Side-chain changes at a modelled antibody interface with GlpE

The starting design is an antibody Fv that sits with both its heavy and light chains against the thiosulfate sulfurtransferase GlpE from Pasteurellaceae. All structures and outcomes described here are computed, and none has been measured in an experiment.

Target sequence: MTTDIATVTAQQAWQQVQDNQAVLLDIRDLKNFSYRHPPQAFHLTNQSYGEFLDRYDYDFPILVMCYHGVSSLNVAHFLIEQGFDHVASVQGGFEGWLRAGLPYESDLQSE

Starting design: VH: QVQLVQSGAEVKKPGSSVKVSCKASGYTSRIVFYHWVRQAPGQGLEWMGEIFLLNDDTDYNQRFKGRVTITADESTSTAYMELSSLRSEDTAVYYCARDDIRSGLYFDIWGQGTLVTVSS VL: DIVMTQTPLSLSVTPGQPASISCRSSQSPLLNINGSSPHWYLQKPGQSPQLLIYEGSPRFSGVPDRFSGSGSGTDFTLKISRVEAEDVGVYYCMQKSQSTITFGQGTKLEIK

Backbone model:
């Protein structure tokens, strides 16, 4: 796809989330999300998509994150087509998030 | 170097069960999935199910509904697959494969395969 | 469940010539938000499968650069720029959604 999808670094994404200037959508599967995910991330799934639409207006900035930064481009493109005004993909995905030394949470009780 | 070593070939009668083991050697981690994939003679690959070694959480292909059980022994880094009520069409090579949760959704290491033959 | 349809199912290629294998997912990315782009495996004769391409395009460690993956949406392609004798075997695409993993039927590559 030659569509220009805006991207941000993991550092930029974390700053925007901390400042409540964007929502971070984590599109990884449930088991990977449960193991580790960025703080404040919204786990976007087919099941939670309706909740996402209820919570965020089309003009609120959206950041999309996958495993390695590849599949999030497709989801970002989809959201733009649905009418979201400000959508960017997180470069390098959660892998890049960890390399940047950024915080994470886990839903698992032990490792 | 991680290797997955599976138990040896088995010959079984219809109606019986088989339990195949898959032992990881080298670097061992609890933060991995073990998957079971089978391949009937001359056929393609068919996913059977998975187990997350850390907490023994499992998911199964509904095609095998109730006939497959996947377990693991974390202390020996060994996964097991048991297939019950065997039929002749269950004759296949059974593979285990590893999916390191840190790497994502793909199988980076495969076992050598275990031939299970079901005949009367 | 997702059905992964590969074409062709069999391919004979003269050494040094290119090859192209297609994989089509029955489910759009819109219904599979948490899935990845397909992964590609090669099963050489008598061997276990081995990973070539993950998430549609990146090559796995040690995979020659004559292998490339591409595609988006429901249509994905594995290309071999110059087929070599060691490339003989069966190629499978695989896609994971939520808790389901599905392989394509396989494409047998032979040297003619």
């Amino acid at each position: 796809m030659t569509t220009d999808i805006a991207t941000v670094t993991a550092q930029q994404a974390w700053q925007q989330v901390q400042d409540n200037q964007a929502v971070l959508l984590d599109i990884r599967d449930l088991k990977n999300f449960s193991y580790r995910h960025p703080p404040q991330a919204f786990h976007l799934t087919n099941q939670s998509y309706g909740e996402f639409l209820d919570r965020y207006d089309y003009d609120f900035p959206i950041l999309v994150m996958c495993y390695h930064g590849v599949s999030s481009l497709n989801v970002a493109h989809f959201l733009i087509e649905q009418g979201f005004d400000h959508v960017a993909s997180v470069q390098g995905g959660f892998e890049g998030w960890l390399r940047a030394g950024l915080p994470y949470e886990s839903d698992l009780q032990s490792e | 170097q991680v290797q997955l070593v599976q138990s040896g070939a088995e010959v079984k009668k219809p109606g019986s069960s088989v339990k195949v083991s898959c032992k990881a050697s080298g670097y061992t981690s609890r933060i991995v999935f073990y998957h079971w994939v089978r391949q009937a003679p001359g056929q393609g690959l068919e996913w059977m199910g998975e187990i997350f070694l850390l907490n023994d959480d499992t998911d199964y292909n509904q095609r095998f509904k109730g006939r497959v059980t996947i377990t693991a022994d974390e202390s020996t880094s060994t996964a097991y697959m048991e297939l019950s009520s065997l039929r002749s069409e269950d004759t296949a090579v059974y593979y285990c494969a590893r999916d390191d949760i840190r790497s994502g959704l793909y199988f980076d290491i495969w076992g050598q395969g275990t031939l299970v033959t079901v005949s009367s | 469940d997702i059905v992964m349809t590969q074409t062709p199912l069999s391919l004979s290629v003269t050494p040094g010539q290119p090859a192209s294998i297609s994989c089509r997912s029955s489910q759009s990315p819109l219904l599979n938000i948490n899935g990845s782009s397909p992964h590609w495996y090669l099963q050489k004769p008598g061997q276990s499968p081995q990973l070539l391409i993950y998430e549609g395009s990146p090559r796995f460690s040690g995979v020659p650069d004559r292998f490339s993956g591409s595609g988006s949406g429901t249509d994905f392609t594995l290309k071999i720029s110059r087929v070599e004798a060691e490339d003989v075997g069966v190629y499978y695409c695989m896609q994971k959604s939520q808790s389901t993993i599905t392989f394509g039927q396989g494409t047998k590559l032979e040297i003619k």

Residues are numbered sequentially along each chain, not by an antibody scheme. Heavy Glu50 and Asp59 form salt bridges with target Lys31, while heavy Ile31 and Ile101 rest against target Tyr35. The light CDR-L1 loop lies along target Ile27 to Asp29 and Leu44 to Asn46. Light Tyr54 and Glu55 meet target His68, and light Lys96 pairs with target Asp29. Each variant is made from, and compared with, the current lead, initially this design.

1. Light p.Glu55His, in CDR-L2, is predicted to diminish binding. The glutamate lies against target His68 and hydrogen-bonds to it, whereas the histidine cannot be placed with confidence. Loss of that polar pairing is a plausible cause, and the starting design remains the current lead.

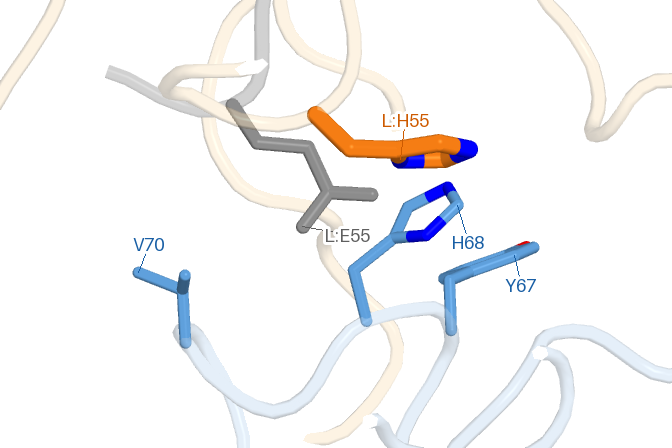
Light p.Glu55His is shown near target Tyr67, His68 and Val70, with the old side chain gray, the new one orange and the target residues blue. Dashes in these pictures mark polar contacts in a single prediction; the description keeps to bonds found in a majority of the models.

2. Heavy p.Phe33Ile in CDR-H1 and heavy p.Leu105Asn in CDR-H3 are together favored by the calculation. Either residue at heavy position 33 touches target Lys31. The leucine only leans on target Tyr67, but the asparagine hydrogen-bonds to it and to target Asp29, suggesting that an amide suits this polar patch. Heavy Phe52 also reaches target Lys31. Neither change can be credited alone, and both are carried forward.

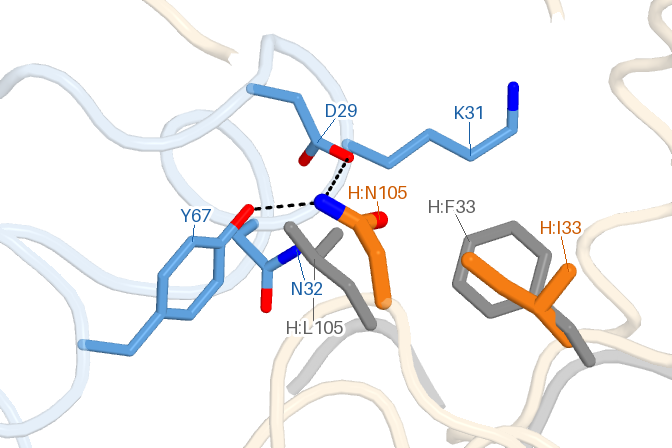
Heavy p.Leu105Asn and p.Phe33Ile appear with target Asp29, Lys31, Asn32 and Tyr67.

3. The calculation disfavors heavy p.Arg102Ser in CDR-H3 combined with light p.Tyr54Arg in the framework. The long heavy-chain arginine lies against target Tyr35, while serine only grazes target Asn32. Light position 54 trades ring packing for a hydrogen bond to target His68. The lost packing may outweigh the polar gains, and neither change is kept.

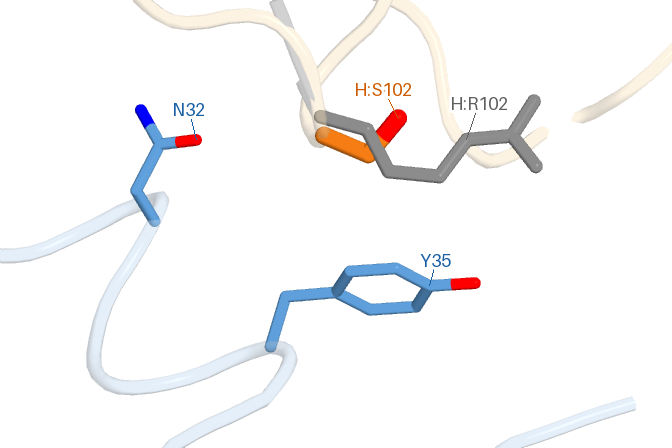
Heavy p.Arg102Ser is drawn beside target Asn32 and Tyr35.

4. Heavy p.Ile31Asp, in CDR-H1, is predicted to boost binding. Aspartate preserves the isoleucine's contact with target Tyr35 and adds a hydrogen bond, which a hydrocarbon side chain cannot make. Heavy Phe52 and Leu54 also settle against that tyrosine. These gains appear to outweigh some lost light-chain contacts, and the variant becomes the current lead.

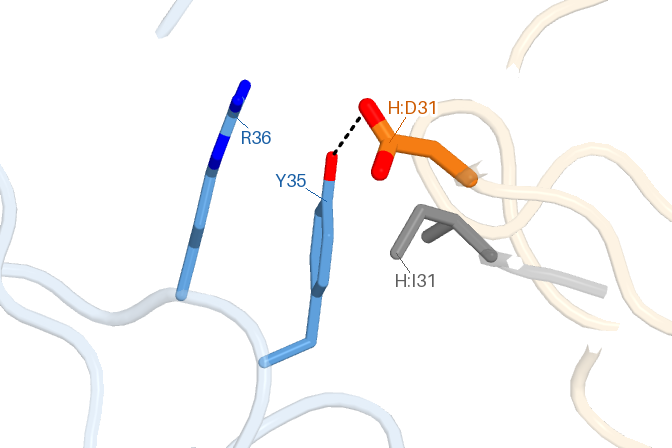
Heavy p.Ile31Asp is shown with target Tyr35 and Arg36.

5. Pairing heavy p.Leu54Pro in CDR-H2 with light p.Tyr54Leu is predicted to diminish binding. Both positions keep their partners, target Tyr35 and His68 respectively, but heavy Ile33 and Ile101 lose touch with target Lys31, and the latter also with target Asn32. Proline may constrain its loop, or leucine may replace an aromatic ring poorly; the contacts do not decide the matter. The current lead stands.

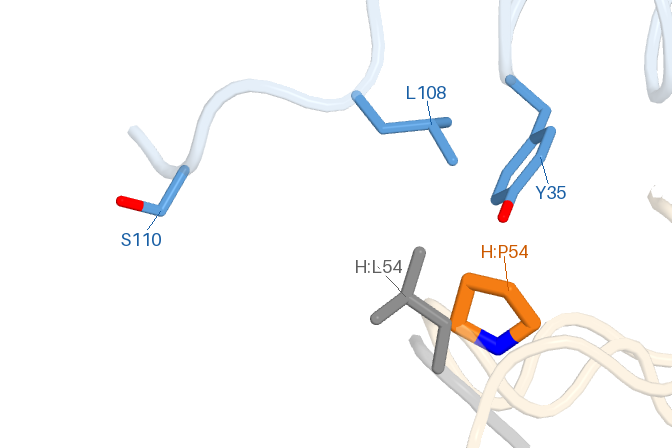
Heavy p.Leu54Pro appears near target Tyr35, Leu108 and Ser110.

6. Light p.Ser37His in CDR-L1 together with light p.Glu55Thr is disfavored by the calculation. Histidine meets target Val70 and Ser71 more fully than serine does. Threonine retains a hydrogen bond to target His68 but lacks the glutamate's bonds to that residue's backbone and to target Ser71. Its shorter reach may be responsible, although the histidine could contribute, and both changes are dropped.

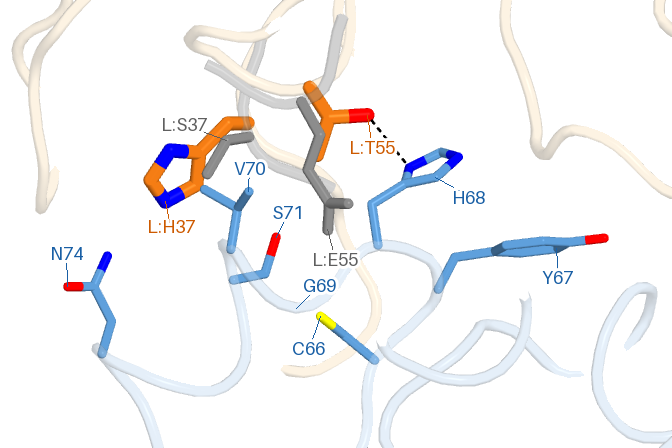
Light p.Glu55Thr and p.Ser37His are drawn with target residues including His68, Val70, Ser71 and Asn74.

7. Light p.Asn34Tyr, in CDR-L1, is predicted to diminish binding. The compact asparagine hydrogen-bonds to the backbone of target Ile27, Arg28 and Leu44. Tyrosine instead lies against target Thr45 and Asn46 and bonds to target Gln47, while light Leu31 loses its backbone bond to target Asn46. The ring probably cannot fit where the amide does, and asparagine stays.

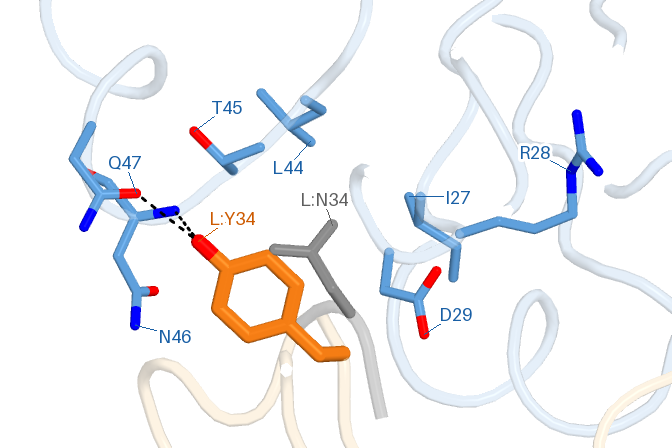
Light p.Asn34Tyr is shown among target Ile27 to Asp29 and Leu44 to Gln47.

8. Heavy p.Phe52Gly, in CDR-H2, is strongly disfavored by the calculation. Phenylalanine presses against target Lys31 and Tyr35, whereas glycine scarcely reaches the tyrosine. Heavy Asp31 also loses its hold on target Tyr35, though it gains a salt bridge with target Arg36. The ring seems to support its neighbors as well as supplying contact itself, and it is retained.

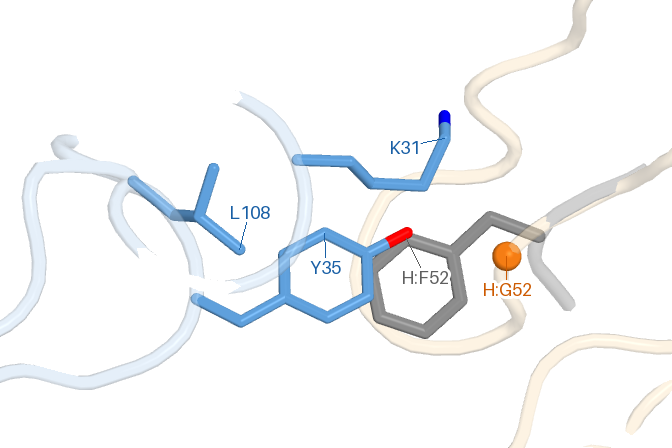
Heavy p.Phe52Gly appears with target Lys31, Tyr35 and Leu108.

9. Light p.Gly35Leu and p.Ser37Asn, both in CDR-L1, are jointly predicted to boost binding. Their own contacts do not explain why: leucine has no stable target partner, and asparagine, like serine, only skims target Val70, Ser71 and Asn74. Elsewhere, heavy Asp31 gains a salt bridge with target Arg36, and backbone hydrogen bonds link heavy Ile101 to target Tyr67 and light Ile33 to target Asn46, while some packing around target Lys31 is lost. The effect may be indirect. Both changes enter the current lead.

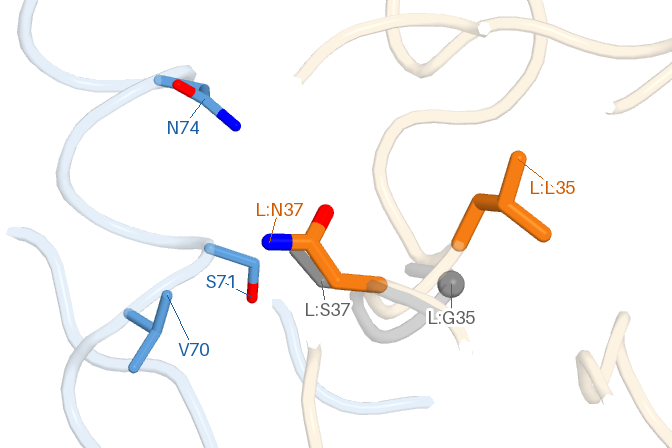
Light p.Ser37Asn and p.Gly35Leu are shown near target Val70, Ser71 and Asn74.

10. Heavy p.Asp31Ile with heavy p.Ile33Phe, restoring both starting residues, is predicted to diminish binding greatly. Phenylalanine makes fuller contact with target Lys31. Isoleucine at heavy position 31 still touches target Tyr35 but forfeits the hydrogen bond to it and the salt bridge with target Arg36. Those polar losses are the likelier cause, and the pair is set aside.

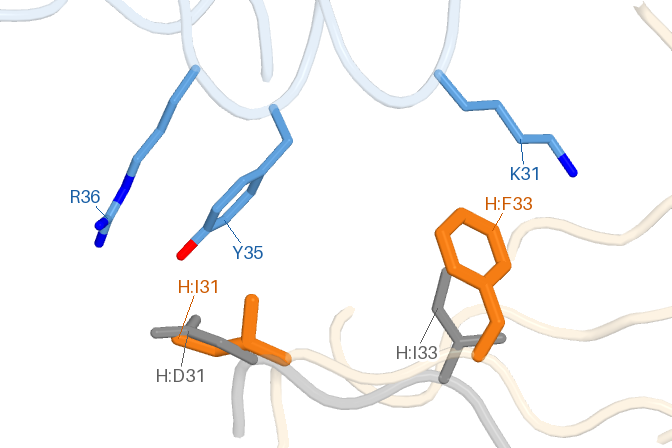
Heavy p.Asp31Ile and p.Ile33Phe are drawn with target Lys31, Tyr35 and Arg36.

11. Heavy p.Asp31Ile alone is strongly disfavored by the calculation. The same polar bonds disappear, and heavy Phe52 and Leu54 withdraw from target Tyr35. This change is therefore sufficient for a large penalty without any change at heavy position 33. A carboxylate appears well matched to the adjoining tyrosine hydroxyl and arginine charge, and the aspartate remains.

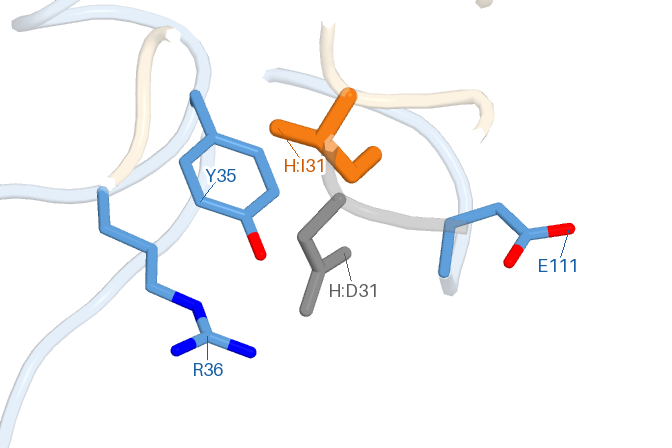
Heavy p.Asp31Ile appears beside target Tyr35, Arg36 and Glu111.

12. Light p.Glu55Tyr is predicted to diminish binding. The ring lies against target Tyr67 and His68 but does not reproduce the glutamate's hydrogen bonds to target His68 and Ser71. Heavy Ser103 and light Tyr54 also lose their contacts with target His68. Aromatic bulk seems a poor substitute for this polar network, and the current lead keeps its glutamate.

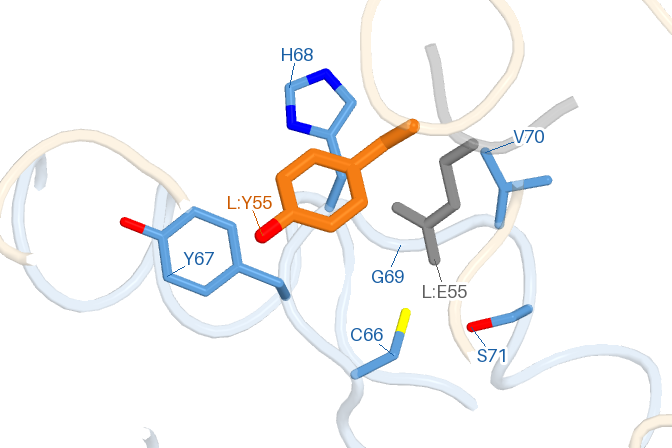
Light p.Glu55Tyr is shown along target Cys66 to Ser71.

13. The calculation strongly disfavors heavy p.Gly104His in CDR-H3 combined with light p.Ile33Ser in CDR-L1. Isoleucine nestles among target Ile27, Leu44, Asn46 and Tyr49, a largely hydrophobic patch that serine hardly reaches. Histidine makes only glancing contacts, and nearby heavy Ile101, Ser103 and Asn105 lose hydrogen bonds to the target. Lost packing, a disturbed CDR-H3 or both could account for the result. Neither change is adopted.

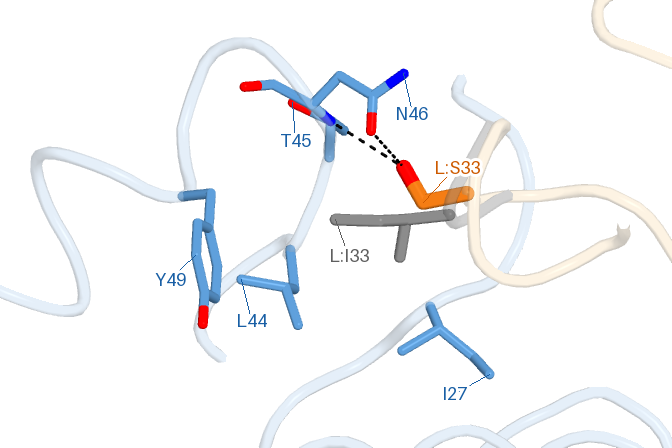
Light p.Ile33Ser is drawn with target Ile27, Leu44, Thr45, Asn46 and Tyr49.

14. Heavy p.Ile33Phe, accompanied by heavy p.Asp99Gln in CDR-H3, is favored by the calculation. Phenylalanine rests against target Lys31, which the isoleucine only brushes. Neither residue at heavy position 99 has a lasting target contact, so any effect of removing that charge is presumably indirect. The contributions cannot be separated, and both changes are carried forward.

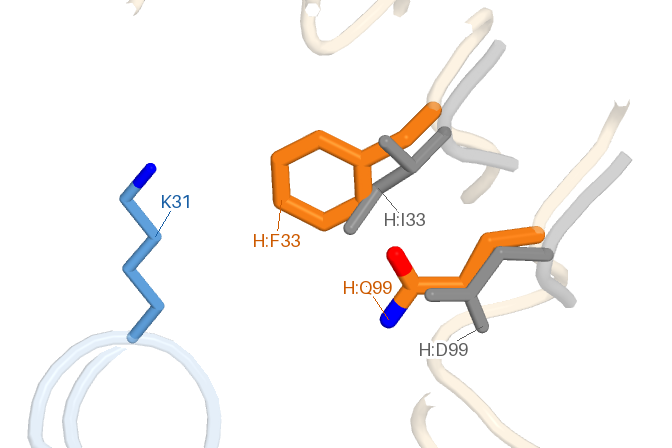
Heavy p.Ile33Phe and p.Asp99Gln appear with target Lys31.

15. Heavy p.Leu54Ile with light p.Asn34Gly is predicted to diminish binding. Isoleucine maintains contact with target Tyr35 and adds target Leu108. Glycine makes a backbone-to-backbone hydrogen bond with target Ile27 but gives up the asparagine's bonds to target Arg28 and Leu44, along with its packing. The missing amide is the more plausible cause, consistent with variant 7, and the current lead is unchanged.

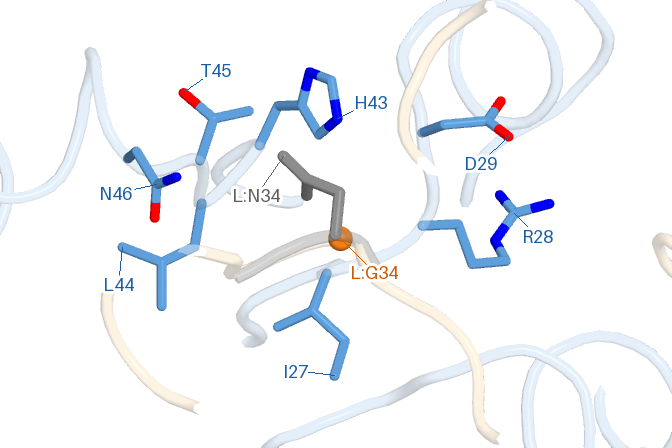
Light p.Asn34Gly is shown among target Ile27 to Asp29 and His43 to Asn46.

The best design overall is variant 14, which the calculation strongly favors over the start and whose interface is modelled with confidence. It carries heavy p.Ile31Asp, p.Asp99Gln and p.Leu105Asn with light p.Gly35Leu and p.Ser37Asn; heavy position 33 is again phenylalanine.

Final design: VH: QVQLVQSGAEVKKPGSSVKVSCKASGYTSRDVFYHWVRQAPGQGLEWMGEIFLLNDDTDYNQRFKGRVTITADESTSTAYMELSSLRSEDTAVYYCARQDIRSGNYFDIWGQGTLVTVSS VL: DIVMTQTPLSLSVTPGQPASISCRSSQSPLLNINLSNPHWYLQKPGQSPQLLIYEGSPRFSGVPDRFSGSGSGTDFTLKISRVEAEDVGVYYCMQKSQSTITFGQGTKLEIK

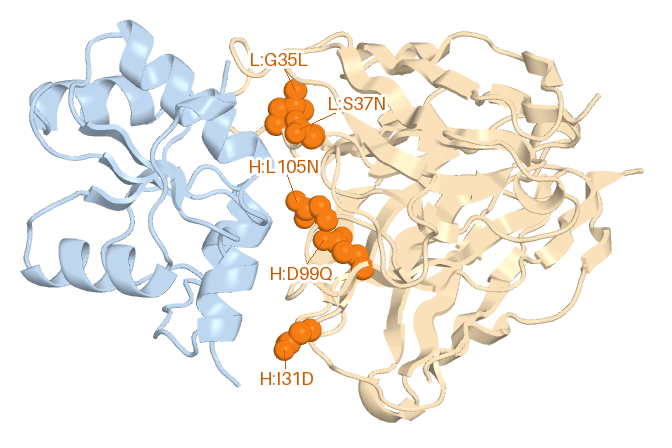
The whole final complex is shown with the target pale blue, the binder pale orange and the side chains that differ from the start as orange spheres.

Against this target, the predictions favor a heavy chain that surrounds target Tyr35 with both polar and nonpolar partners. Aspartate at heavy position 31 bonds to target Tyr35 and Arg36, and an aromatic ring at heavy position 52 lies against the tyrosine, joined by heavy Leu54, Ile101 and Arg102. Complementary charges, not varied here, pair heavy Glu50 and Asp59 with target Lys31 and light Lys96 with target Asp29.

On the light chain, the predictions favor a small amide at position 34 to bond with the target backbone, and glutamate at position 55 beside target His68 and Ser71. A hydrophobic side chain at light position 33, glycine at heavy position 104 and asparagine at heavy position 105, which finally bonds to target Asn32, also appear suitable, although that evidence comes from paired changes. The changes to avoid, by these predictions, are those that strip packing from around target Tyr35 or replace a well-placed carboxylate or amide with a side chain unable to reproduce its hydrogen bonds, even one that still touches the target.